# Nanobody design review: a DinB family protein from Paenibacillus

Target, the DinB family protein: MKKTIISQMLSSLNMLQDAIHNCPNELWDHQEHENKYWHIVYHALFFTHLYLGPNANEFPKWKKARNEYQFMGPVPWPPHHTPKIDEKYSKEDLNEYLELIRQEVPIRINQDDLDANSGFDWLPFSRMELHLHSIRHIQHHTGQLIERLRNFGIKRNRWIIN

Starting nanobody (VHH): QVQLVESGGGLVQAGDSLRVSCAGSGFKFRSFYLGWFRQAPGKEREFVASITPSGETYYADSVRGRFTISRDNAESMMYLQMNSLKPEDTAVYYCAAAWALIDGDGDRGVKQYWGQGTQVTVSS

In silico complex, binder last:
């Protein structure tokens, strides 16, 4: 089961990486929707990184993490203020973050007890289900990005089997 | 385990000041959103103040300018300084902590942790 989870998570990250590389510079920071392309990429990477760890308390934030940039809308706690999302991340920054996460995937999952609780009190399921949840989250946002690329005339994204 | 313990409540006169405190343990205090909520008899629990991990503060309109929230990450303490107290401020005051982790709108997926509350009574 660990090999299967690693394979699918790495495939999902590779599809996200293709979405980074295939994005033209003018689309990367374009304000057509509520959330910019680079912001969705960062959000997906942030939560992938979080869920590889044992819990929120021990989460070693990325050295370039910025306060509240992981939120794609109002902060989900009162008074639900809107985060100040100002300076973009470059493609180089987010590719660096993705590569850090990619290297952690086999290490963290091989050390996991898949039958243990997720380590996140609001996610009341096993570590195994947590990783499936994380794969689903990556693909959800990658799908959003690929649709934006398609609307911009870019059809080069491929499905990665493994 | 996340634990939050309030202290410093009491009986005061209208116009007085009071400081309530919250001690946190069992979590990485500096990484959490912290806040104060209150519940008067027969009413719903309501938001009073919050402070982000980076130190940004927010207040309910009814307390803005009178109450000040602060945090001391080194001591794992949060404070609410309450000035110019009114009888309407009488309530049980609850310390709260949250780590917001859900993709989506702001109404979803936040696990909140609560203290047991401390009574603040303001007599006229």
């Amino acid at each position: 089961m660990k090999k299967t989870i690693i394979s699918q998570m790495l495939s999902s990250l590779n599809m996200l990486q293709d979405a980074i590389h295939n994005c033209p510079n003018e689309l990367w920071d374009h304000q057509e929707h509520e959330n910019k392309y680079w912001h969705i990429v960062y959000h997906a990477l942030f939560f992938t990184h979080l869920y590889l760890g044992p819990n929120a308390n021990e989460f070693p934030k990325w050295k370039k993490a910025r306060n509240e940039y992981q939120f794609m809308g109002p902060v989900p706690w009162p008074p639900h203020h809107t985060p100040k999302i100002d300076e973009k991340y470059s493609k180089e920054d987010l590719n660096e973050y993705l590569e850090l996460i990619r290297q952690e995937v086999p290490i963290r999952i091989n050390q996991d007890d898949l039958d243990a609780n997720s380590g996140f009190d609001w996610l009341p399921f096993s570590r195994m289900e947590l990783h499936l949840h994380s794969i689903r989250h990556i693909q959800h946002h990658t799908g959003q990005l690929i649709e934006r690329l398609r609307n911009f005339g870019i059809k080069r994204n491929r499905w990665i089997i493994n | 385990q996340v634990q939050l313990v309030e202290s410093g409540g009491g009986l005061v006169q209208a116009g007085d000041s009071l400081r309530v405190s919250c001690a946190g343990s069992g979590f990485k205090f500096r990484s959490f959103y912290l806040g104060w909520f209150r519940q008067a008899p027969g009413k719903e629990r309501e938001f009073v103040a919050s402070i982000t991990p980076s130190g940004e503060t927010y207040y309910a309109d009814s307390v803005r300018g009178r109450f000040t929230i602060s945090r001391d990450n080194a001591e794992s303490m949060m404070y609410l300084q309450m000035n110019s107290l009114k009888p309407e401020d009488t309530a049980v005051y609850y310390c709260a902590a949250a780590w917001a982790l859900i993709d989506g709108d702001g109404d979803r997926g936040v696990k909140q942790y609560w203290g047991q509350g401390t009574q603040v009574t303001v007599s006229s």

The target site combined a helical surface (H43, F46, F47, L50, Y51, H137, H141) with loops carrying A56 to K61, N67 to H81, and D121 and W122. The nanobody's CDR3 reached toward the helices, while all three CDRs and part of the framework met the proline-rich loop around target W77. Numbering runs sequentially along each chain, not by an antibody scheme.

Every structure and outcome here was a computer prediction, and none was measured at the bench. All swaps were in the binder, and each design was built on, and compared with, the best so far, called the incumbent.

## CDR3 and its flanking loops

The first design combined F27S and I102L, where the old residues only grazed target N57 and F47, respectively. Computed binding held about level, and the starting sequence remained the incumbent. S27 had no lasting contact, L102 rested on target W122, and binder D103 picked up target F47, with no evident net benefit.

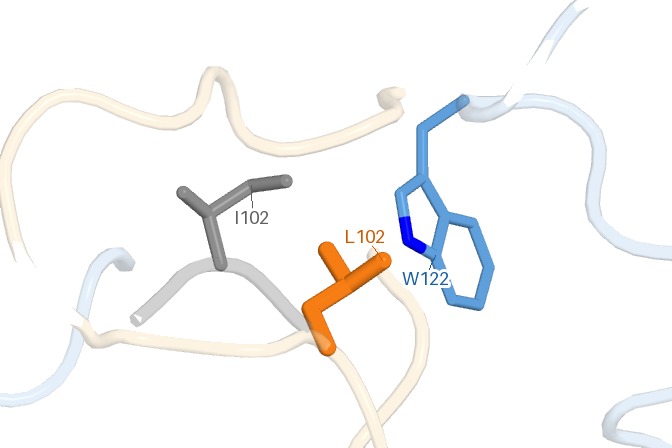
I102L near target W122, with the old binder overlaid on the new pose (old side chain gray, new one orange, target residues blue). Throughout, dashed lines are the polar contacts of just the one model drawn; some don't hold up in repeat predictions, and the text doesn't count them.

Next came Y58I and L101Y. Y58 had lain against target P79 and H81, and L101 against target F47 and W122. Computed binding went down. I58 kept the same partners and Y101 moved to a largely nonpolar patch around target F46 and L50, but binder S50 lost its hydrogen bond to the target P78 backbone. Either swap could have been responsible.

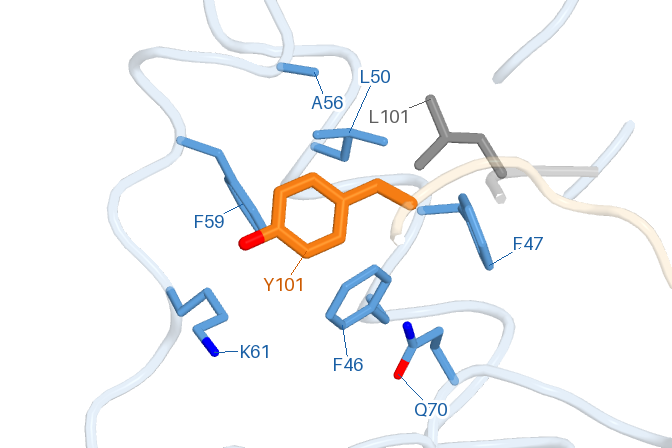
L101Y among target F46, F47, L50, A56, F59, K61 and Q70.

L34M, W99N and A100Q were tried together. L34 had skimmed target W77, W99 had covered target L50 and A56, and A100 had met target F71 and P76. Computed binding went up, and all three swaps were carried forward. M34 stayed marginal, N99 leaned on target W122, and Q100 made a backbone hydrogen bond to target Q70. Binder L101 gained target F46, A56 and F59, so removing the bulky tryptophan may have opened that patch to the leucine.

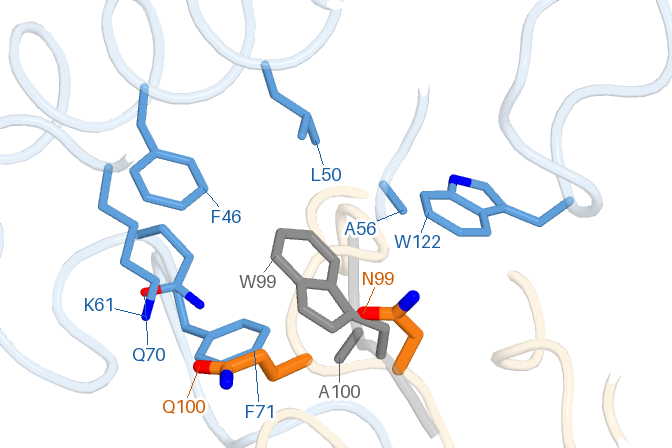
W99N and A100Q with target F46, L50, A56, Q70, F71 and W122.

Y58M and K111N changed the tyrosine on target P79 and H81 and a lysine then resting on target D121. The pair sent computed binding sharply down. M58 kept both partners, N111 only brushed the target, and binder Y33 and F37 lost packing along the W77 loop. Losing a flat ring against proline, or a positive charge near aspartate, could have mattered.

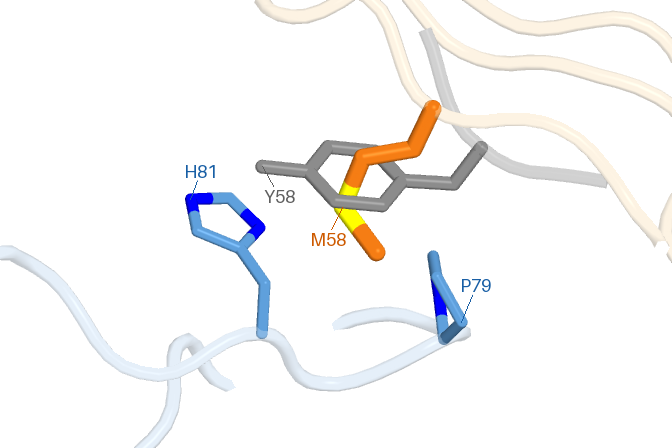
Y58M beside target P79 and H81.

Another design paired K28Q with L101V. K28 was then hardly touching target N57, whereas L101 spanned target F46, L50, A56, F59 and W122. Computed binding fell. Q28 hydrogen-bonded to the N57 backbone, but V101 missed F59 and W122, suggesting that valine was too short to fill the patch.

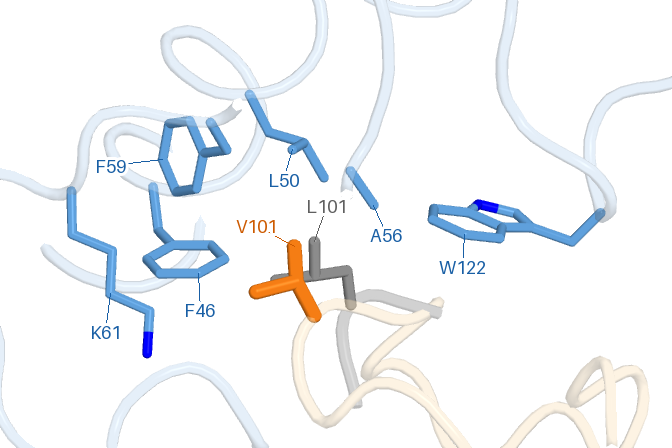
L101V with target F46, L50, A56, F59, K61 and W122.

N99F, Q100M and L101Y rewrote consecutive residues that had engaged target W122, Q70 and the F46 patch, respectively. Against the incumbent, computed binding went down. F99 took over target L50 and A56, M100 lay along the W77 loop, and Y101 kept only W122. Binder D103 also lost its hydrogen bond to target H137. A large ring at 99 probably competed with residue 101 for the same surface.

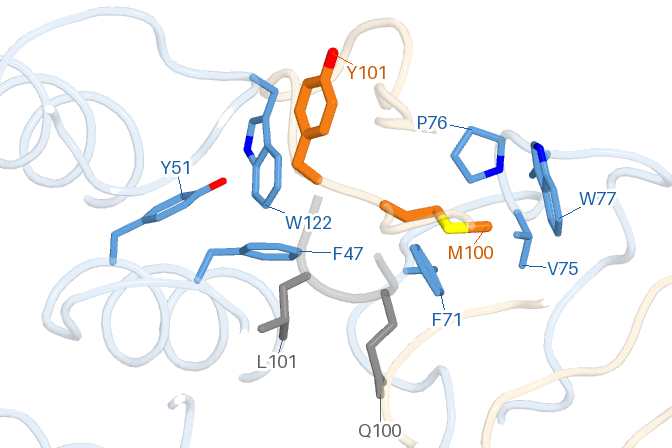
L101Y and Q100M with target F47, Y51, F71, V75, P76, W77 and W122, the old binder overlaid on the new pose.

## The periphery and the polar contacts

R30E and G109N altered two residues with no lasting hold on the target. Computed binding rose, making this the new incumbent. Neither new side chain formed a steady contact either, so the contacts left the gain unexplained.

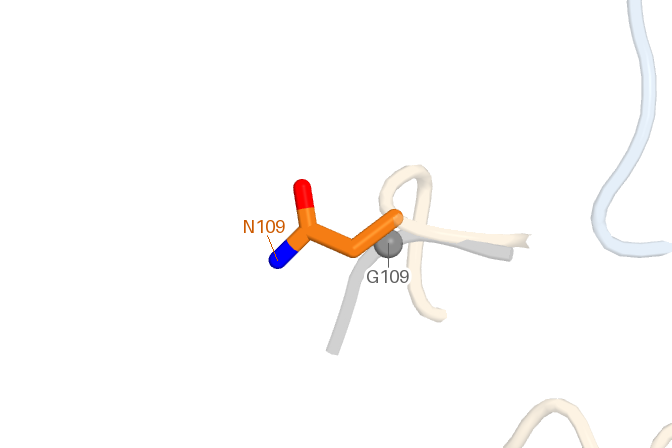
G109N, with no target residue near enough to draw.

Y33R came with D103W. Y33 had hydrogen-bonded to target E68 while touching F71, V75 and W77, and D103 had sat against target F47 and hydrogen-bonded to H137. Computed binding dropped steeply. The binder could not be placed reliably, so no new contacts could be read. Both swaps changed the shape and charge of a hydrogen-bonding residue, and either may have disrupted the fit.

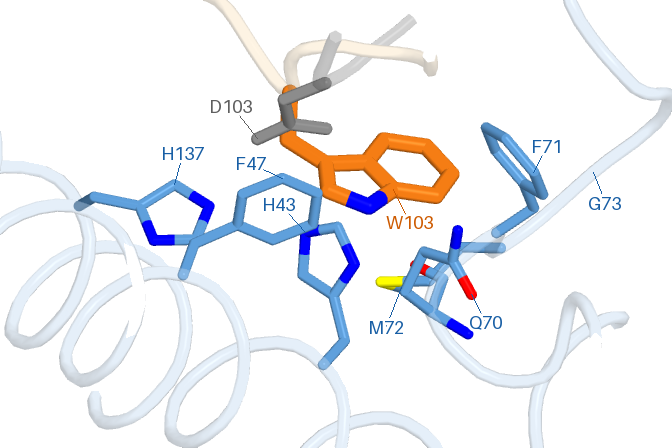
D103W superimposed on the earlier design's pose, near target H43, F47, Q70, F71, M72 and H137.

N99F and L101A replaced the asparagine on target W122 and the leucine bridging W122 and the F46 patch. This lowered computed binding. F99 reached target L50, A56 and W122, while A101 touched only F46 and binder I102 let go of W122. The added ring apparently could not stand in for the leucine.

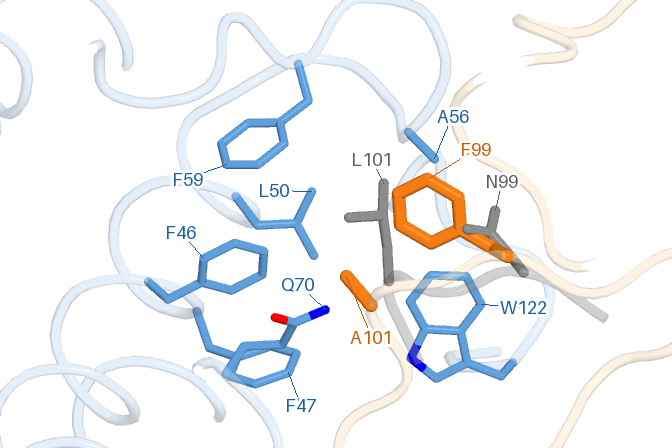
L101A and N99F with target F46, F47, L50, A56, F59 and W122.

## Around target W77 and W122

F27Y and Y33N changed a residue at the edge of target N57 and the tyrosine on target E68, F71, V75 and W77. Computed binding declined. Y27 found no steady partner and N33 kept only W77, which binder F37 and A96 no longer touched. Although binder Q100 picked up a hydrogen bond to E68, the loop probably missed the tyrosine's broad ring.

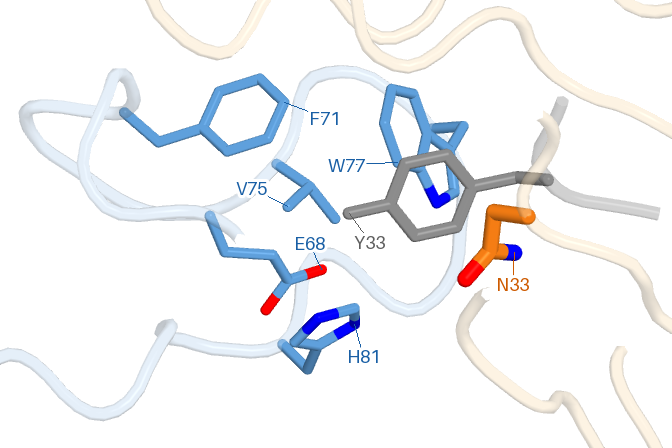
Y33N with target E68, F71, V75, W77 and H81.

A97M and Q112W both lay near target W77, which A97 had grazed and Q112 had pressed against. Computed binding went far down. M97 made no stable contact, and W112 met target W77 and P78, but binder F37 and A96 lost W77. The extra bulk may have pushed that tryptophan out of its seat.

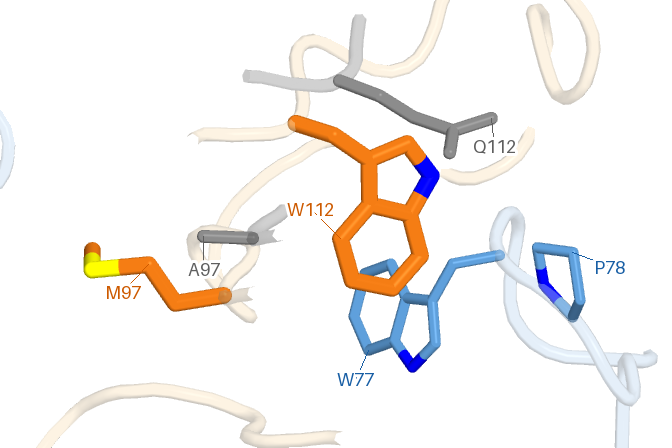
Q112W and A97M beside target W77 and P78.

D103E lengthened the acid on target F47 and H137, while Y113S shortened a residue hydrogen-bonded to target D121. Together they brought computed binding down. E103 kept its partners and added a hydrogen bond to target Y51, but S113 lost touch with the target, and binder L101 and K111 came off W122. The losses around D121 and W122 seemed the likelier cause, though neither swap was tested alone.

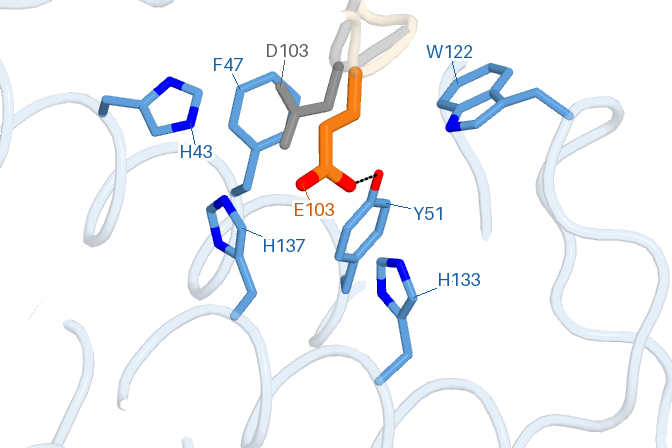
D103E with target H43, F47, Y51, W122, H133 and H137.

A98L and V110L enlarged small nonpolar residues touching target W77 and P76, respectively. Computed binding went up, and both swaps joined the incumbent. L98 spanned P76 and W77, L110 stayed on P76, and binder M34 gained a backbone hydrogen bond to W77. The leucines plausibly filled spare room around the two rings and settled the loop against the binder.

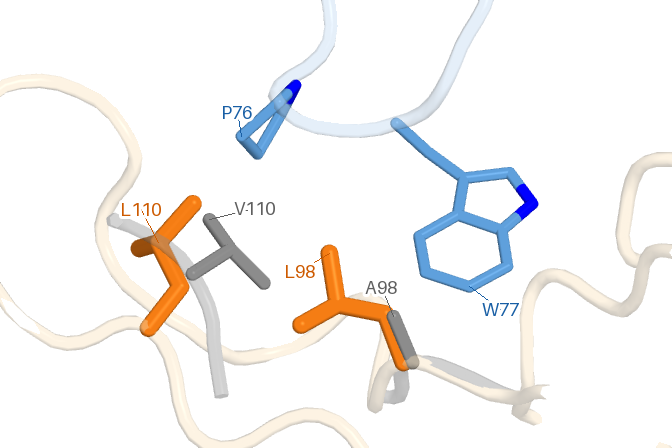
A98L and V110L against target P76 and W77.

K28I was combined with Y33D. In this incumbent, K28 touched target N57 and made a backbone hydrogen bond to it, and Y33 still held target E68, F71, V75 and W77. A large fall in computed binding followed. The binder shifted, I28 lost N57, and the hydrogen bonds from binder M34 and S50 to the loop disappeared. D33 kept W77 but put a negative charge beside E68, probably adding repulsion to the loss of the ring.

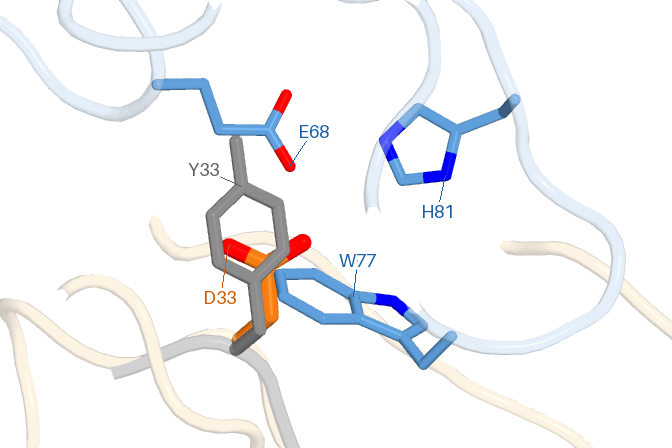
Y33D with target E68, W77 and H81, the old binder overlaid on the new pose.

Y58F and L101F put phenylalanines where tyrosine had met target P79 and H81 and leucine had covered the F46 patch and W122. Computed binding was essentially unchanged, so the incumbent stayed. Both rings kept the old contacts, and F101 added target K61. This suggested that the hydroxyl at 58 was dispensable and that the patch had room for a nonpolar ring.

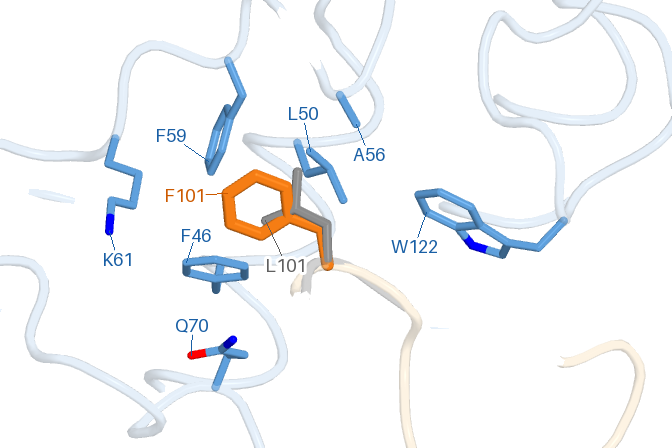
L101F among target F46, L50, A56, F59, K61 and W122.

K28R, Y33F and S50D each changed a hydrogen-bonding residue, whose target partners had been N57, E68 and the P78 backbone, in that order. Computed binding plunged, and no dependable arrangement of the complex emerged. Phenylalanine lacks the hydroxyl to bond with E68, and aspartate may have been ill-suited to the nonpolar prolines, but the effects could not be separated.

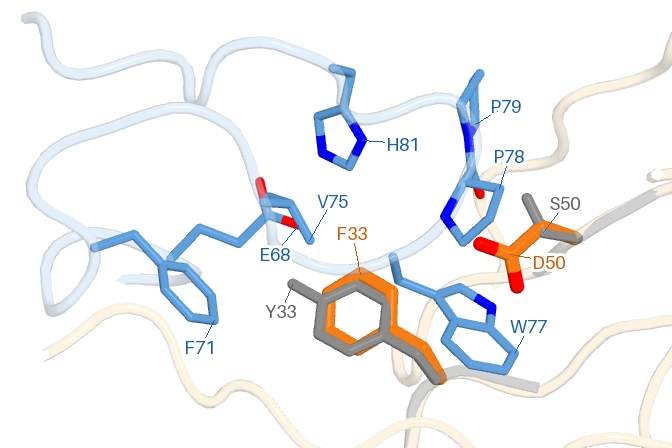
Y33F and S50D superimposed on the earlier design's pose, with target E68, F71, V75, W77, P78, P79 and H81.

I102L, D105T and K111I were made together. I102 and K111 had rested on target W122, and D105 had lightly brushed target H43, M72 and H141. Computed binding went down heavily. L102 kept W122, T105 met target M72 and G73, and I111 moved to target W77, which binder M34 and F37 released. Since I102L had appeared harmless earlier, the other two swaps were the likelier source of the disturbance.

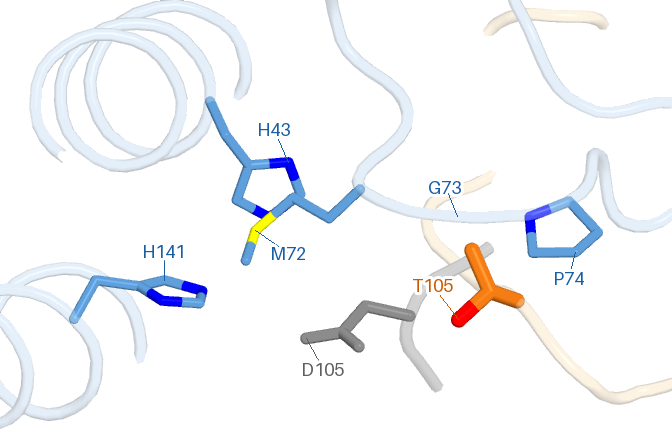
D105T with target H43, M72, G73, P74 and H141.

## The whole interface

The best design carried L34M, W99N and A100Q, then R30E and G109N, then A98L and V110L. Its computed binding was far above that of the start, and its interface was predicted with confidence.

Final nanobody: QVQLVESGGGLVQAGDSLRVSCAGSGFKFESFYMGWFRQAPGKEREFVASITPSGETYYADSVRGRFTISRDNAESMMYLQMNSLKPEDTAVYYCAALNQLIDGDGDRNLKQYWGQGTQVTVSS

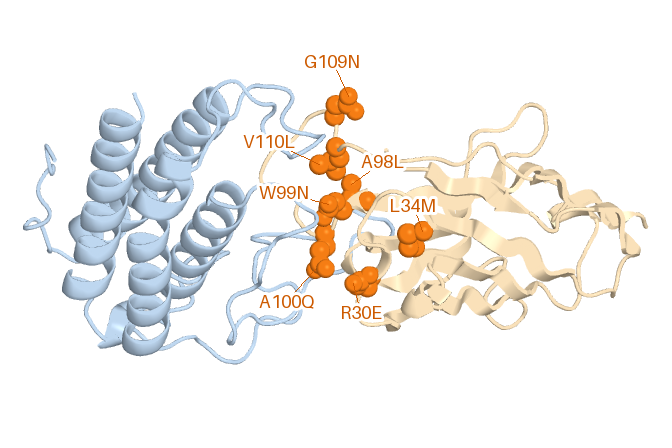
The final complex, with the target pale blue, the binder pale orange and side chains that differ from the start as orange spheres.

Because swaps always came in groups, preferences at single positions remained inferences. The predictions favored a close, mostly nonpolar cradle for target P76 to P79, built from binder Y33, F37, F47, A96, L98, L110 and Q112 and secured by hydrogen bonds from M34 and S50. Tyrosine at 33 supplied both a ring for the loop and a hydroxyl for target E68, and every design that replaced it fared worse. An aromatic ring also seemed preferred at binder 58.

Across the rest of the site, the predictions favored leucine or phenylalanine at binder 101 for the target's F46 patch, with a small neighbor such as N99 leaving it room. They also favored keeping binder D103 against target H137, and binder K111 and Y113 beside target W122 and D121. The changes to avoid, on this evidence, were a short side chain or tyrosine at 101, a large ring at 99 or 103, an acid at 33 or 50, and added bulk at 97 and 112. Computed binding went down in every design that parted binder F37 from target W77.